Substitutions in a minibinder against Pedobacter 2'-5' RNA ligase

Target, 2'-5' RNA ligase from Pedobacter: MESLYLLAILPPAELSARIHAIRQECAEAFGTTAALRPPVHMTLAAPLRMDSAREDSLLRSLEAACNQSPFNIELENFSGFENTAVFINVKKTPQLSRLRQEIMRRLPVKGPVGPFHPHFTVAYRDIAEVYPMIMARYRRRKFFAAFVSSGFTLLKHDGQSWQRFHEFSFLAGPRQLSLDNLFA

Starting binder: MDSDEMIDEAFEEIKNENSEEAKELISYYEEFKSIKKELGDDFDGDYAAPIYLMFKRVRKKILEKNR

A model of the two together, with the target as the first chain:
Amino acid sequence: MESLYLLAILPPAELSARIHAIRQECAEAFGTTAALRPPVHMTLAAPLRMDSAREDSLLRSLEAACNQSPFNIELENFSGFENTAVFINVKKTPQLSRLRQEIMRRLPVKGPVGPFHPHFTVAYRDIAEVYPMIMARYRRRKFFAAFVSSGFTLLKHDGQSWQRFHEFSFLAGPRQLSLDNLFA
Amino acid sequence: MDSDEMIDEAFEEIKNENSEEAKELISYYEEFKSIKKELGDDFDGDYAAPIYLMFKRVRKKILEKNR
């Protein structure tokens, strides 16, 4: 049976609420209500379709992407994909880029690899007419936040909504260093 | 023009190209549309811009080849 899966980092509840409040502000001003439905998340890999019988194999493969320490996710200001979406920028650090690369190597489907633009969505879908006005409001607006990502989440769609299916955790410091010394 | 129209225009520009890169991208786009239809309101539109950029890159390579 085929199912849909999404790989993402979910921010802490307080930051999630701050971002959702910005989505609400945008919806009140410009009618961008579509962005109010999905939970606040940062996509690491676009949705993929996979036979659910392959779930255990996928989980084992993605565990190898967890061979790293927790790292900062830094949010800075607003940007947009012309007529498509307005979003909060996430700094593309070496650690985040490596995580994305390791995930993409381990996914069970082939496809073209596009550029990685990490972000948190503020408005999307049917915004072409209002996009210039949204950008006029947000382009110069300052926003700064950061959190430590200790892992990432595999979401599975149940036919109604995205559900947290599996949480992957990064390594906790000194134990990994000790293990590496034994095998180095 | 919204993201779907932008992607459809880019698709139309390359849909008859025979390169393996173009064929892979076209197949990926067809799968992407199927997933978008299945997800409905749960589809996050921020996936569209990377696809558009990939179509533009393939088109640029084709124009350089046929120059």
């Amino acid at each position: 049976m085929e199912s849909l899966y999404l790989l993402a980092i979910l921010p802490p509840a307080e930051l999630s609420a701050r971002i959702h409040a910005i989505r609400q502000e945008c919806a009140e001003a410009f009618g961008t209500t579509a962005a109010l439905r999905p939970p606040v998340h940062m996509t690491l890999a676009a949705p993929l379709r996979m036979d659910s019988a392959r779930e255990d194999s996928l989980l084992r493969s993605l565990e190898a992407a967890c061979n790293q320490s927790p790292f900062n996710i830094e949010l800075e200001n607003f940007s947009g994909f012309e007529n498509t979406a307005v979003f909060i920028n996430v700094k593309k650090t070496p650690q985040l880029s490596r995580l994305r690369q390791e995930i993409m190597r381990r996914l069970p489907v082939k496809g073209p690899v596009g550029p990685f633009h990490p972000h948190f969505t503020v408005a999307y879908r049917d915004i072409a007419e209002v996009y210039p006005m949204i950008m006029a409001r947000y382009r110069r607006r300052k926003f700064f936040a950061a959190f430590v990502s200790s892992g990432f989440t595999l979401l599975k769609h149940d036919g109604q909504s995205w559900q947290r299916f599996h949480e992957f955790s990064f390594l906790a410091g000194p134990r990994q260093l000790s293990l590496d010394n034994l095998f180095a | 023009m919204d993201s779907d129209e932008m992607i459809d225009e880019a698709f139309e520009e390359i849909k008859n190209e025979n390169s393996e890169e173009a064929k892979e991208l076209i197949s990926y786009y067809e799968e992407f549309k199927s997933i978008k239809k299945e997800l409905g309101d749960d589809f996050d539109g921020d996936y569209a811009a990377p696809i558009y950029l990939m179509f533009k890159r393939v088109r640029k390579k084709i124009l350089e080849k046929n120059r």

All structures and effects described here are predictions from a structural model and have not been verified by measurement.

(1) The Y28F/I35L variant, altered in helix 2, was predicted to be less able to bind than the starting design. F28 kept the tyrosine's contact with target P112. I35 had lain against target L4, P47 and L48, whereas L35 touched P47 and R49, so reduced nonpolar packing may have contributed. Neither substitution was kept.

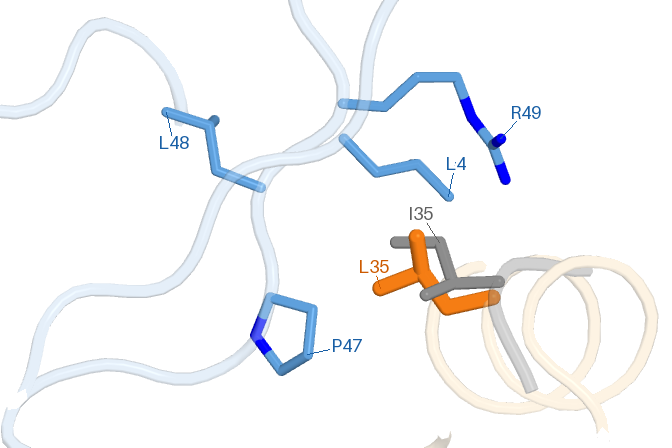
I35L beside target L4, P47, L48 and R49, with the old side chain in gray, the new one in orange and target residues in blue. Only one of the repeated predictions is pictured each time, with dashes for its possible hydrogen bonds; the text follows the consensus of the predictions, so the two can differ.

(2) S3I in helix 1 and A49Q in helix 3 made the binder more potent in the model. S3 had touched target T84, and the larger, nonpolar I3 reached F81 as well. Q49 stayed against F81, as alanine had, and binder K56 gained a salt bridge to target E82. Fuller coverage of this patch may explain the gain. The candidate became the best design so far.

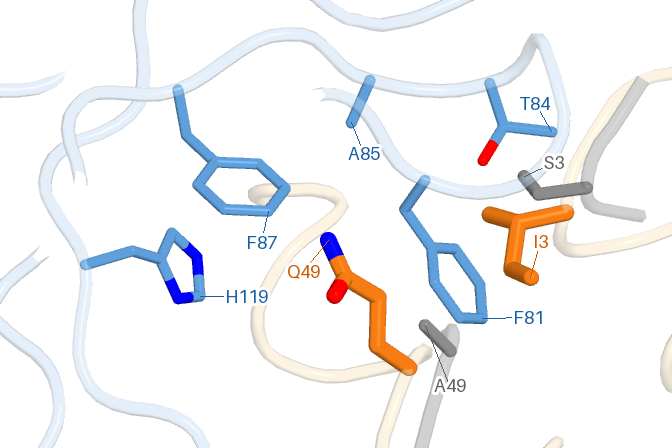
S3I and A49Q with target F81, T84, A85, F87 and H119.

(3) For E31H in helix 2 with L53Y and K56G in helix 3, the computed binding verdict was much worse. Two salt bridges disappeared, from E31 to target R49 and from K56 to target E82. Y53 kept the leucine's contact with target P115 but not with F81. The lost charge pairs were a plausible cause, and the candidate was discarded.

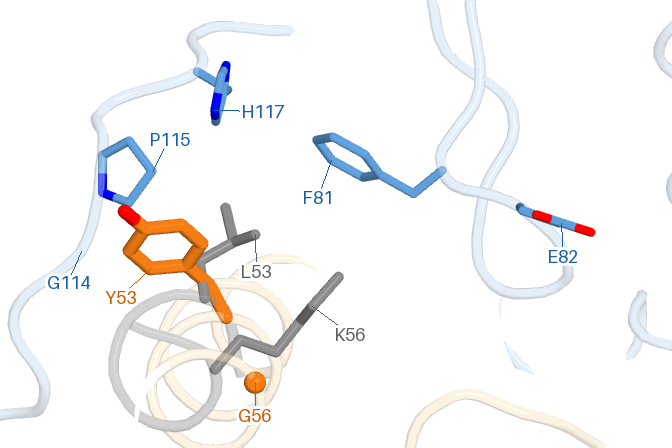
L53Y and K56G with target F81, E82, G114, P115 and H117.

(4) The P50A/I51L variant, altered in helix 3, was expected to bind about as well as the best design so far. P50 had rested on target G114, whereas A50 met P112 and V113. L51 reached P112, where isoleucine had made no stable contact. Losses elsewhere, including binder I3 against target F81, may have offset these gains. The pair was not adopted.

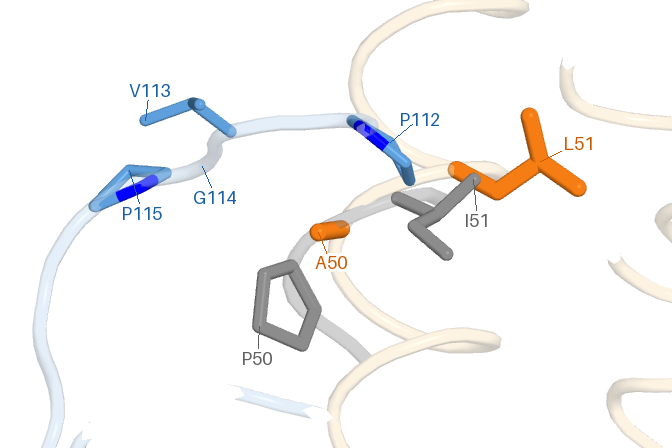
P50A and I51L with target P112, V113, G114 and P115.

(5) L39R in helix 2, with D46S and M54W in helix 3, sharply reduced predicted potency. L39 had nestled among target L4, P47, H157 and W162, D46 had hydrogen-bonded to T43, and M54 had covered P112 and G114. The model could not place this candidate reliably, so its new contacts were unknown. A charge in the largely nonpolar site of L39 was one possible cause. All three were dropped.

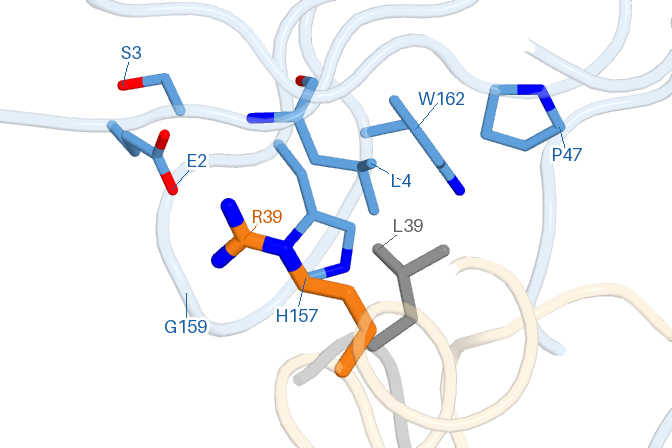
L39R with target L4, P47, H157, W162 and nearby residues.

(6) With E31D in helix 2 and Y47V in helix 3, modelled binding worsened. The shorter D31 kept its charge but only grazed target R49, losing the salt bridge. Y47 had spanned target L6, T43 and P47, whereas valine touched only A46. Both side chains apparently lacked reach, and neither was retained.

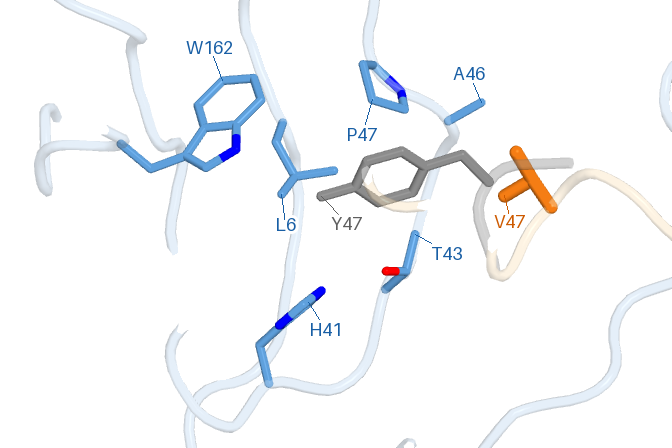
Y47V with target L6, H41, T43, A46, P47 and W162.

(7) The variant combining I35L in helix 2 with P50A and L53Y in helix 3 was predicted to bind better. The binder shifted on the target. Of the isoleucine's three partners, L35 kept only target L4. A50 moved from G114 to P112 and V113, and Y53 lay on G114 and P115 instead of F81 and P115. Binder Y28 also gained target K110, and the I3 backbone hydrogen-bonded to target T84. Each substitution had appeared in a candidate that brought no gain, suggesting that the benefit depended on the combination and its new pose. This became the best design so far.

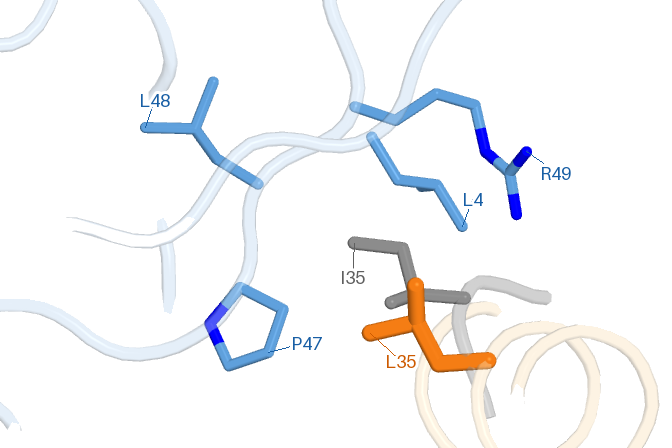
I35L with target L4, P47, L48 and R49.

(8) Y28L and E31K in helix 2, with F43W in the following loop, left the binder far less potent in the model. Y28 had lain along target K110, G111 and P112 and hydrogen-bonded to the G111 backbone; leucine lost that bond and K110. K31 reversed the charge that had paired with target R49. W43 preserved the backbone hydrogen bond to target Y124, so the helix 2 changes seemed the likelier cause. The candidate was set aside.

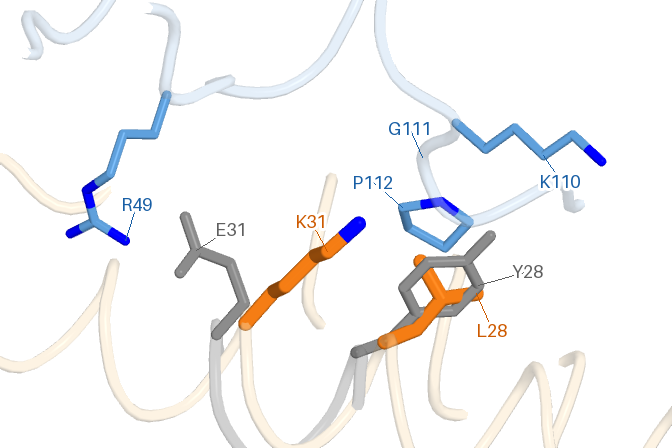
Y28L and E31K with target R49, K110, G111 and P112.

(9) The computed verdict on Y28H with Y47F was weaker binding. The smaller H28 still touched target G111 and P112 but lost K110 and the hydrogen bond. F47 matched the tyrosine's packing on target A46 and P112. The visible loss was thus at position 28, although a role for the Y47 hydroxyl could not be excluded. Neither was kept.

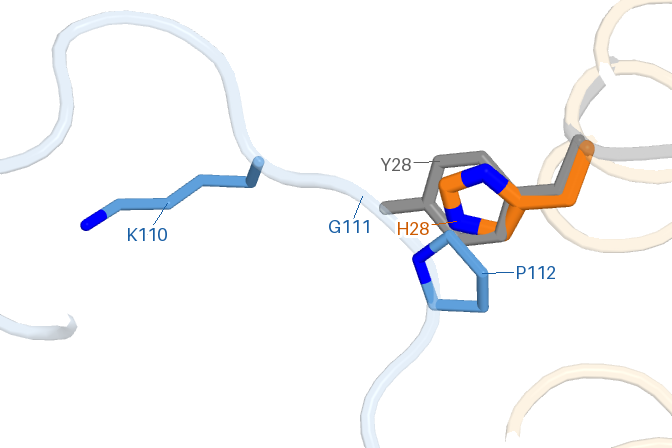
Y28H with target K110, G111 and P112.

(10) The Y28F/Y53H variant was expected to be about as able to bind as the best design so far. F28 lacked the hydrogen bond but still covered target K110, G111 and P112, suggesting that the ring's packing mattered more than the hydroxyl. H53, like tyrosine, lay on target G114 and P115. Both tyrosines were retained.

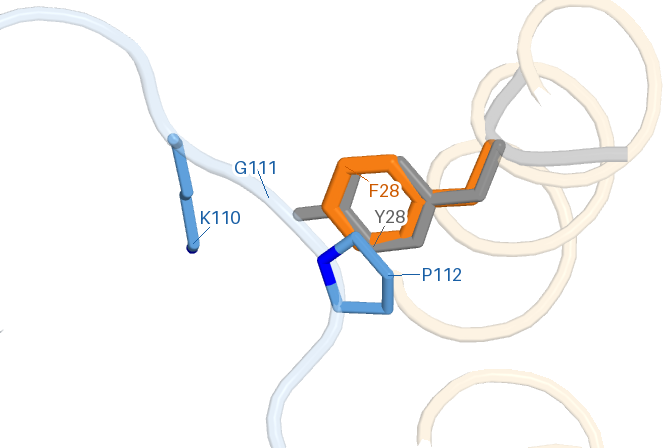
Y28F with target K110, G111 and P112.

(11) M6R in helix 1 and F43M in the loop between helices 2 and 3 raised predicted potency. M6 had brushed target T84, and R6 brushed E82 and N83 too. M43 lost the backbone hydrogen bond to target Y124 and only skimmed Y124 and R125. Binder K36 no longer sat near the like-charged target R125, which may have eased repulsion, but the contacts offered no firm explanation. The candidate became the best design so far.

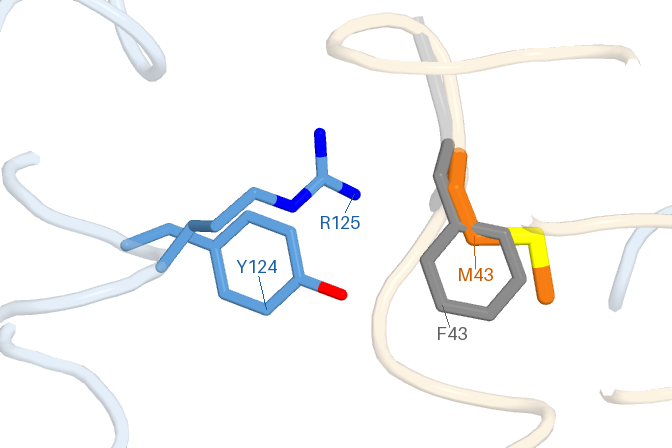
F43M with target Y124 and R125.

(12) With Y28D in helix 2 and D44Q in the following loop, modelled binding worsened greatly. D28 lost target K110 and the hydrogen bond to G111. D44 had hydrogen-bonded to both target H41 and T43, whereas the longer, neutral Q44 bonded only to H41, though it still touched L6 and P47. Either loss could have been responsible, and both substitutions were dropped.

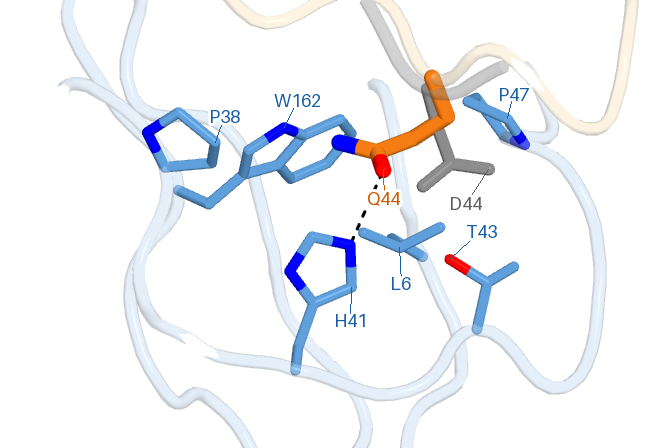
D44Q with target L6, P38, H41, T43, P47 and W162.

(13) The R6L/D41E/A50F variant was predicted to be less able to bind. Binder L6 only brushed target T84. In the loop, D41 had touched target A34 and R37 and formed a salt bridge with R125; E41 kept only R37, suggesting that the acid's length mattered. F50 added target G114 to the alanine's contacts, without rescuing the candidate, which was not kept.

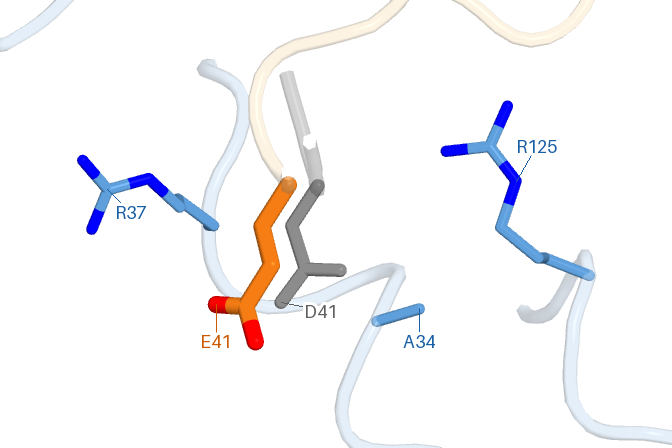
D41E with target A34, R37 and R125.

(14) D42E in the loop and I51V in helix 3 left computed potency about equal. E42 lost the salt bridge to target R37 and the hydrogen bond to H157, but still touched both and added S161 and a further hydrogen bond to the W162 backbone, perhaps in compensation. V51 stayed on target P112. The best design so far was unchanged.

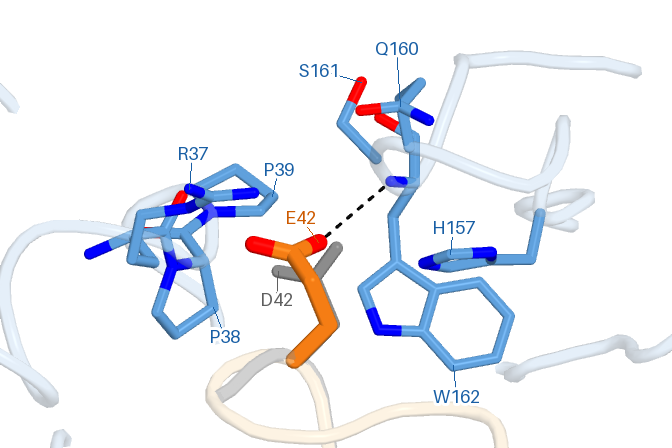
D42E with target R37, H157, S161, W162 and nearby residues.

(15) For D2T, near the N-terminus, with Y28H and Y47F, the predicted verdict was poorer binding. Like aspartate, T2 made only glancing contacts, near target N83 and T84. H28 again lost target K110 and the G111 hydrogen bond, while F47 kept its partners. The result echoed candidate 9, and nothing was carried forward.

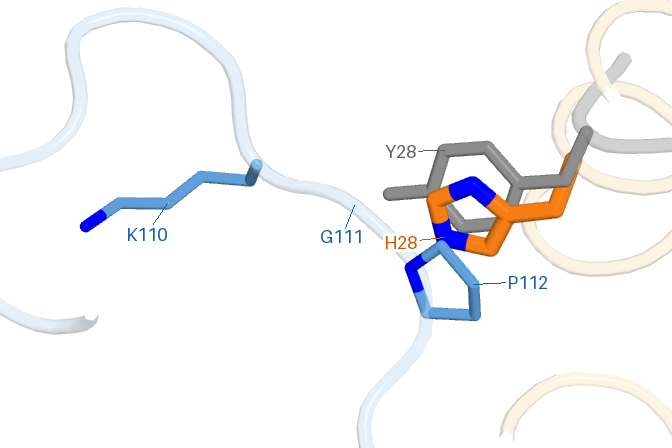
Y28H with target K110, G111 and P112.

(16) The S34T/Y47Q/Y53R variant was expected to be far less able to bind. In helix 2, T34 lost the serine's hydrogen bond to target R49. In helix 3, Q47 kept target A46 but lost P112, and R53 kept P115 but lost G114. Flexible polar side chains probably covered this proline- and glycine-rich loop less well than flat rings. The candidate was discarded.

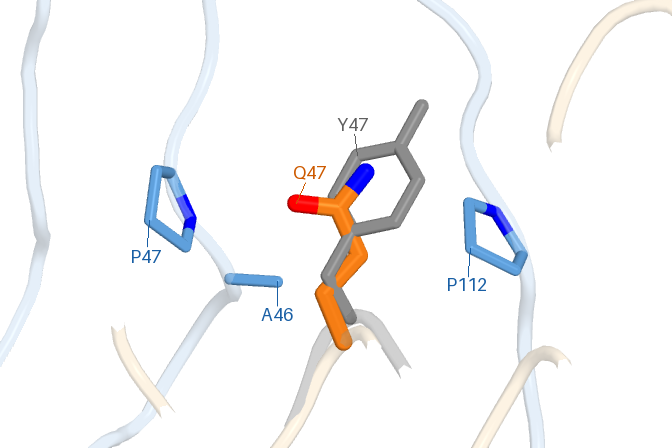
Y47Q with target A46, P47 and P112.

(17) A50V and Y53D lowered modelled potency. V50 touched target P112 and V113, as alanine had, but the short, charged D53 made no lasting contact where tyrosine had covered G114 and P115. That loss was a likely contributor, and binder K36 also returned to the vicinity of target R125. Neither substitution was adopted.

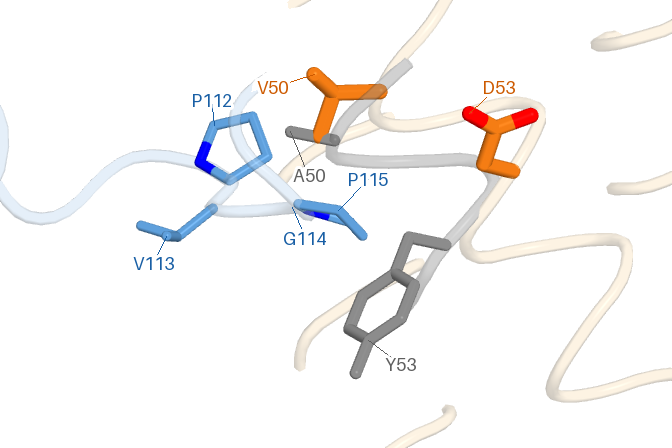
A50V and Y53D with target P112, V113, G114 and P115.

(18) With D2N, E31D and D46H, computed binding worsened. N2 remained marginal, and H46 added target A46 to the aspartate's contact with T43. D31 lost contact with the target altogether, again pointing to the R49 salt bridge as the likely cost. These substitutions were not kept.

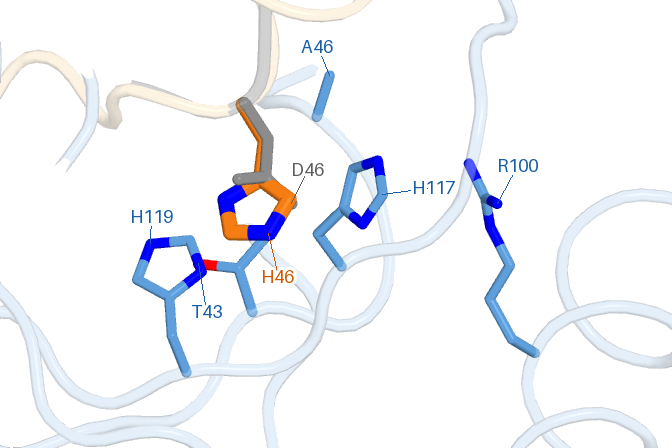
D46H with target T43, A46, R100, H117 and H119.

The best design overall was candidate 11, carrying S3I, M6R, I35L, F43M, A49Q, P50A and L53Y. It was predicted to bind far better than the starting design, with a confidently modelled interface.

Final binder: MDIDERIDEAFEEIKNENSEEAKELISYYEEFKSLKKELGDDMDGDYAQAIYYMFKRVRKKILEKNR

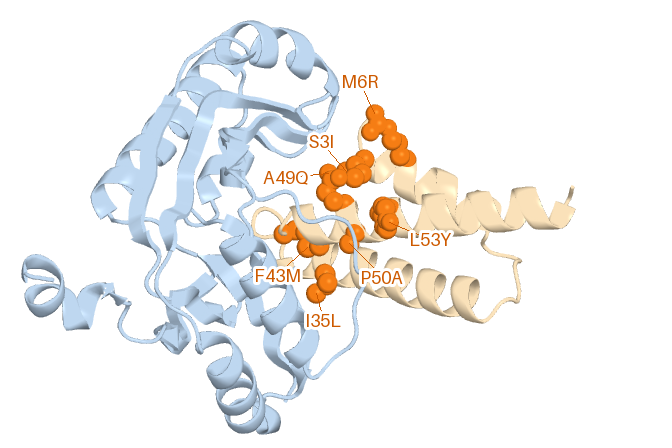
The final complex, with the target in pale blue, the binder in pale orange and side chains that differ from the start as orange spheres.

Because substitutions were always made together, preferences at single positions remained inferences. Along the target loop from K110 to P115, the predictions favored rings on the binder: tyrosine or phenylalanine at 28, tyrosine at 47, and tyrosine or histidine at 53, with a small alanine at 50. They also favored nonpolar leucines at binder 35 and 39 against target L4, with L39 extending to P47, H157 and W162. Binder I3 and Q49 covered target T84 and F81.

The polar contacts favored acids of suitable length: binder E31, supported by S34 and E38, for target R49; D41 for R125; D42 for R37, where glutamate was tolerated; and D44 for H41 and T43. The predictions argued against shortening E31 or removing its negative charge, replacing Y28 with a smaller residue, replacing Y47, and placing a charge at binder 39 or 53.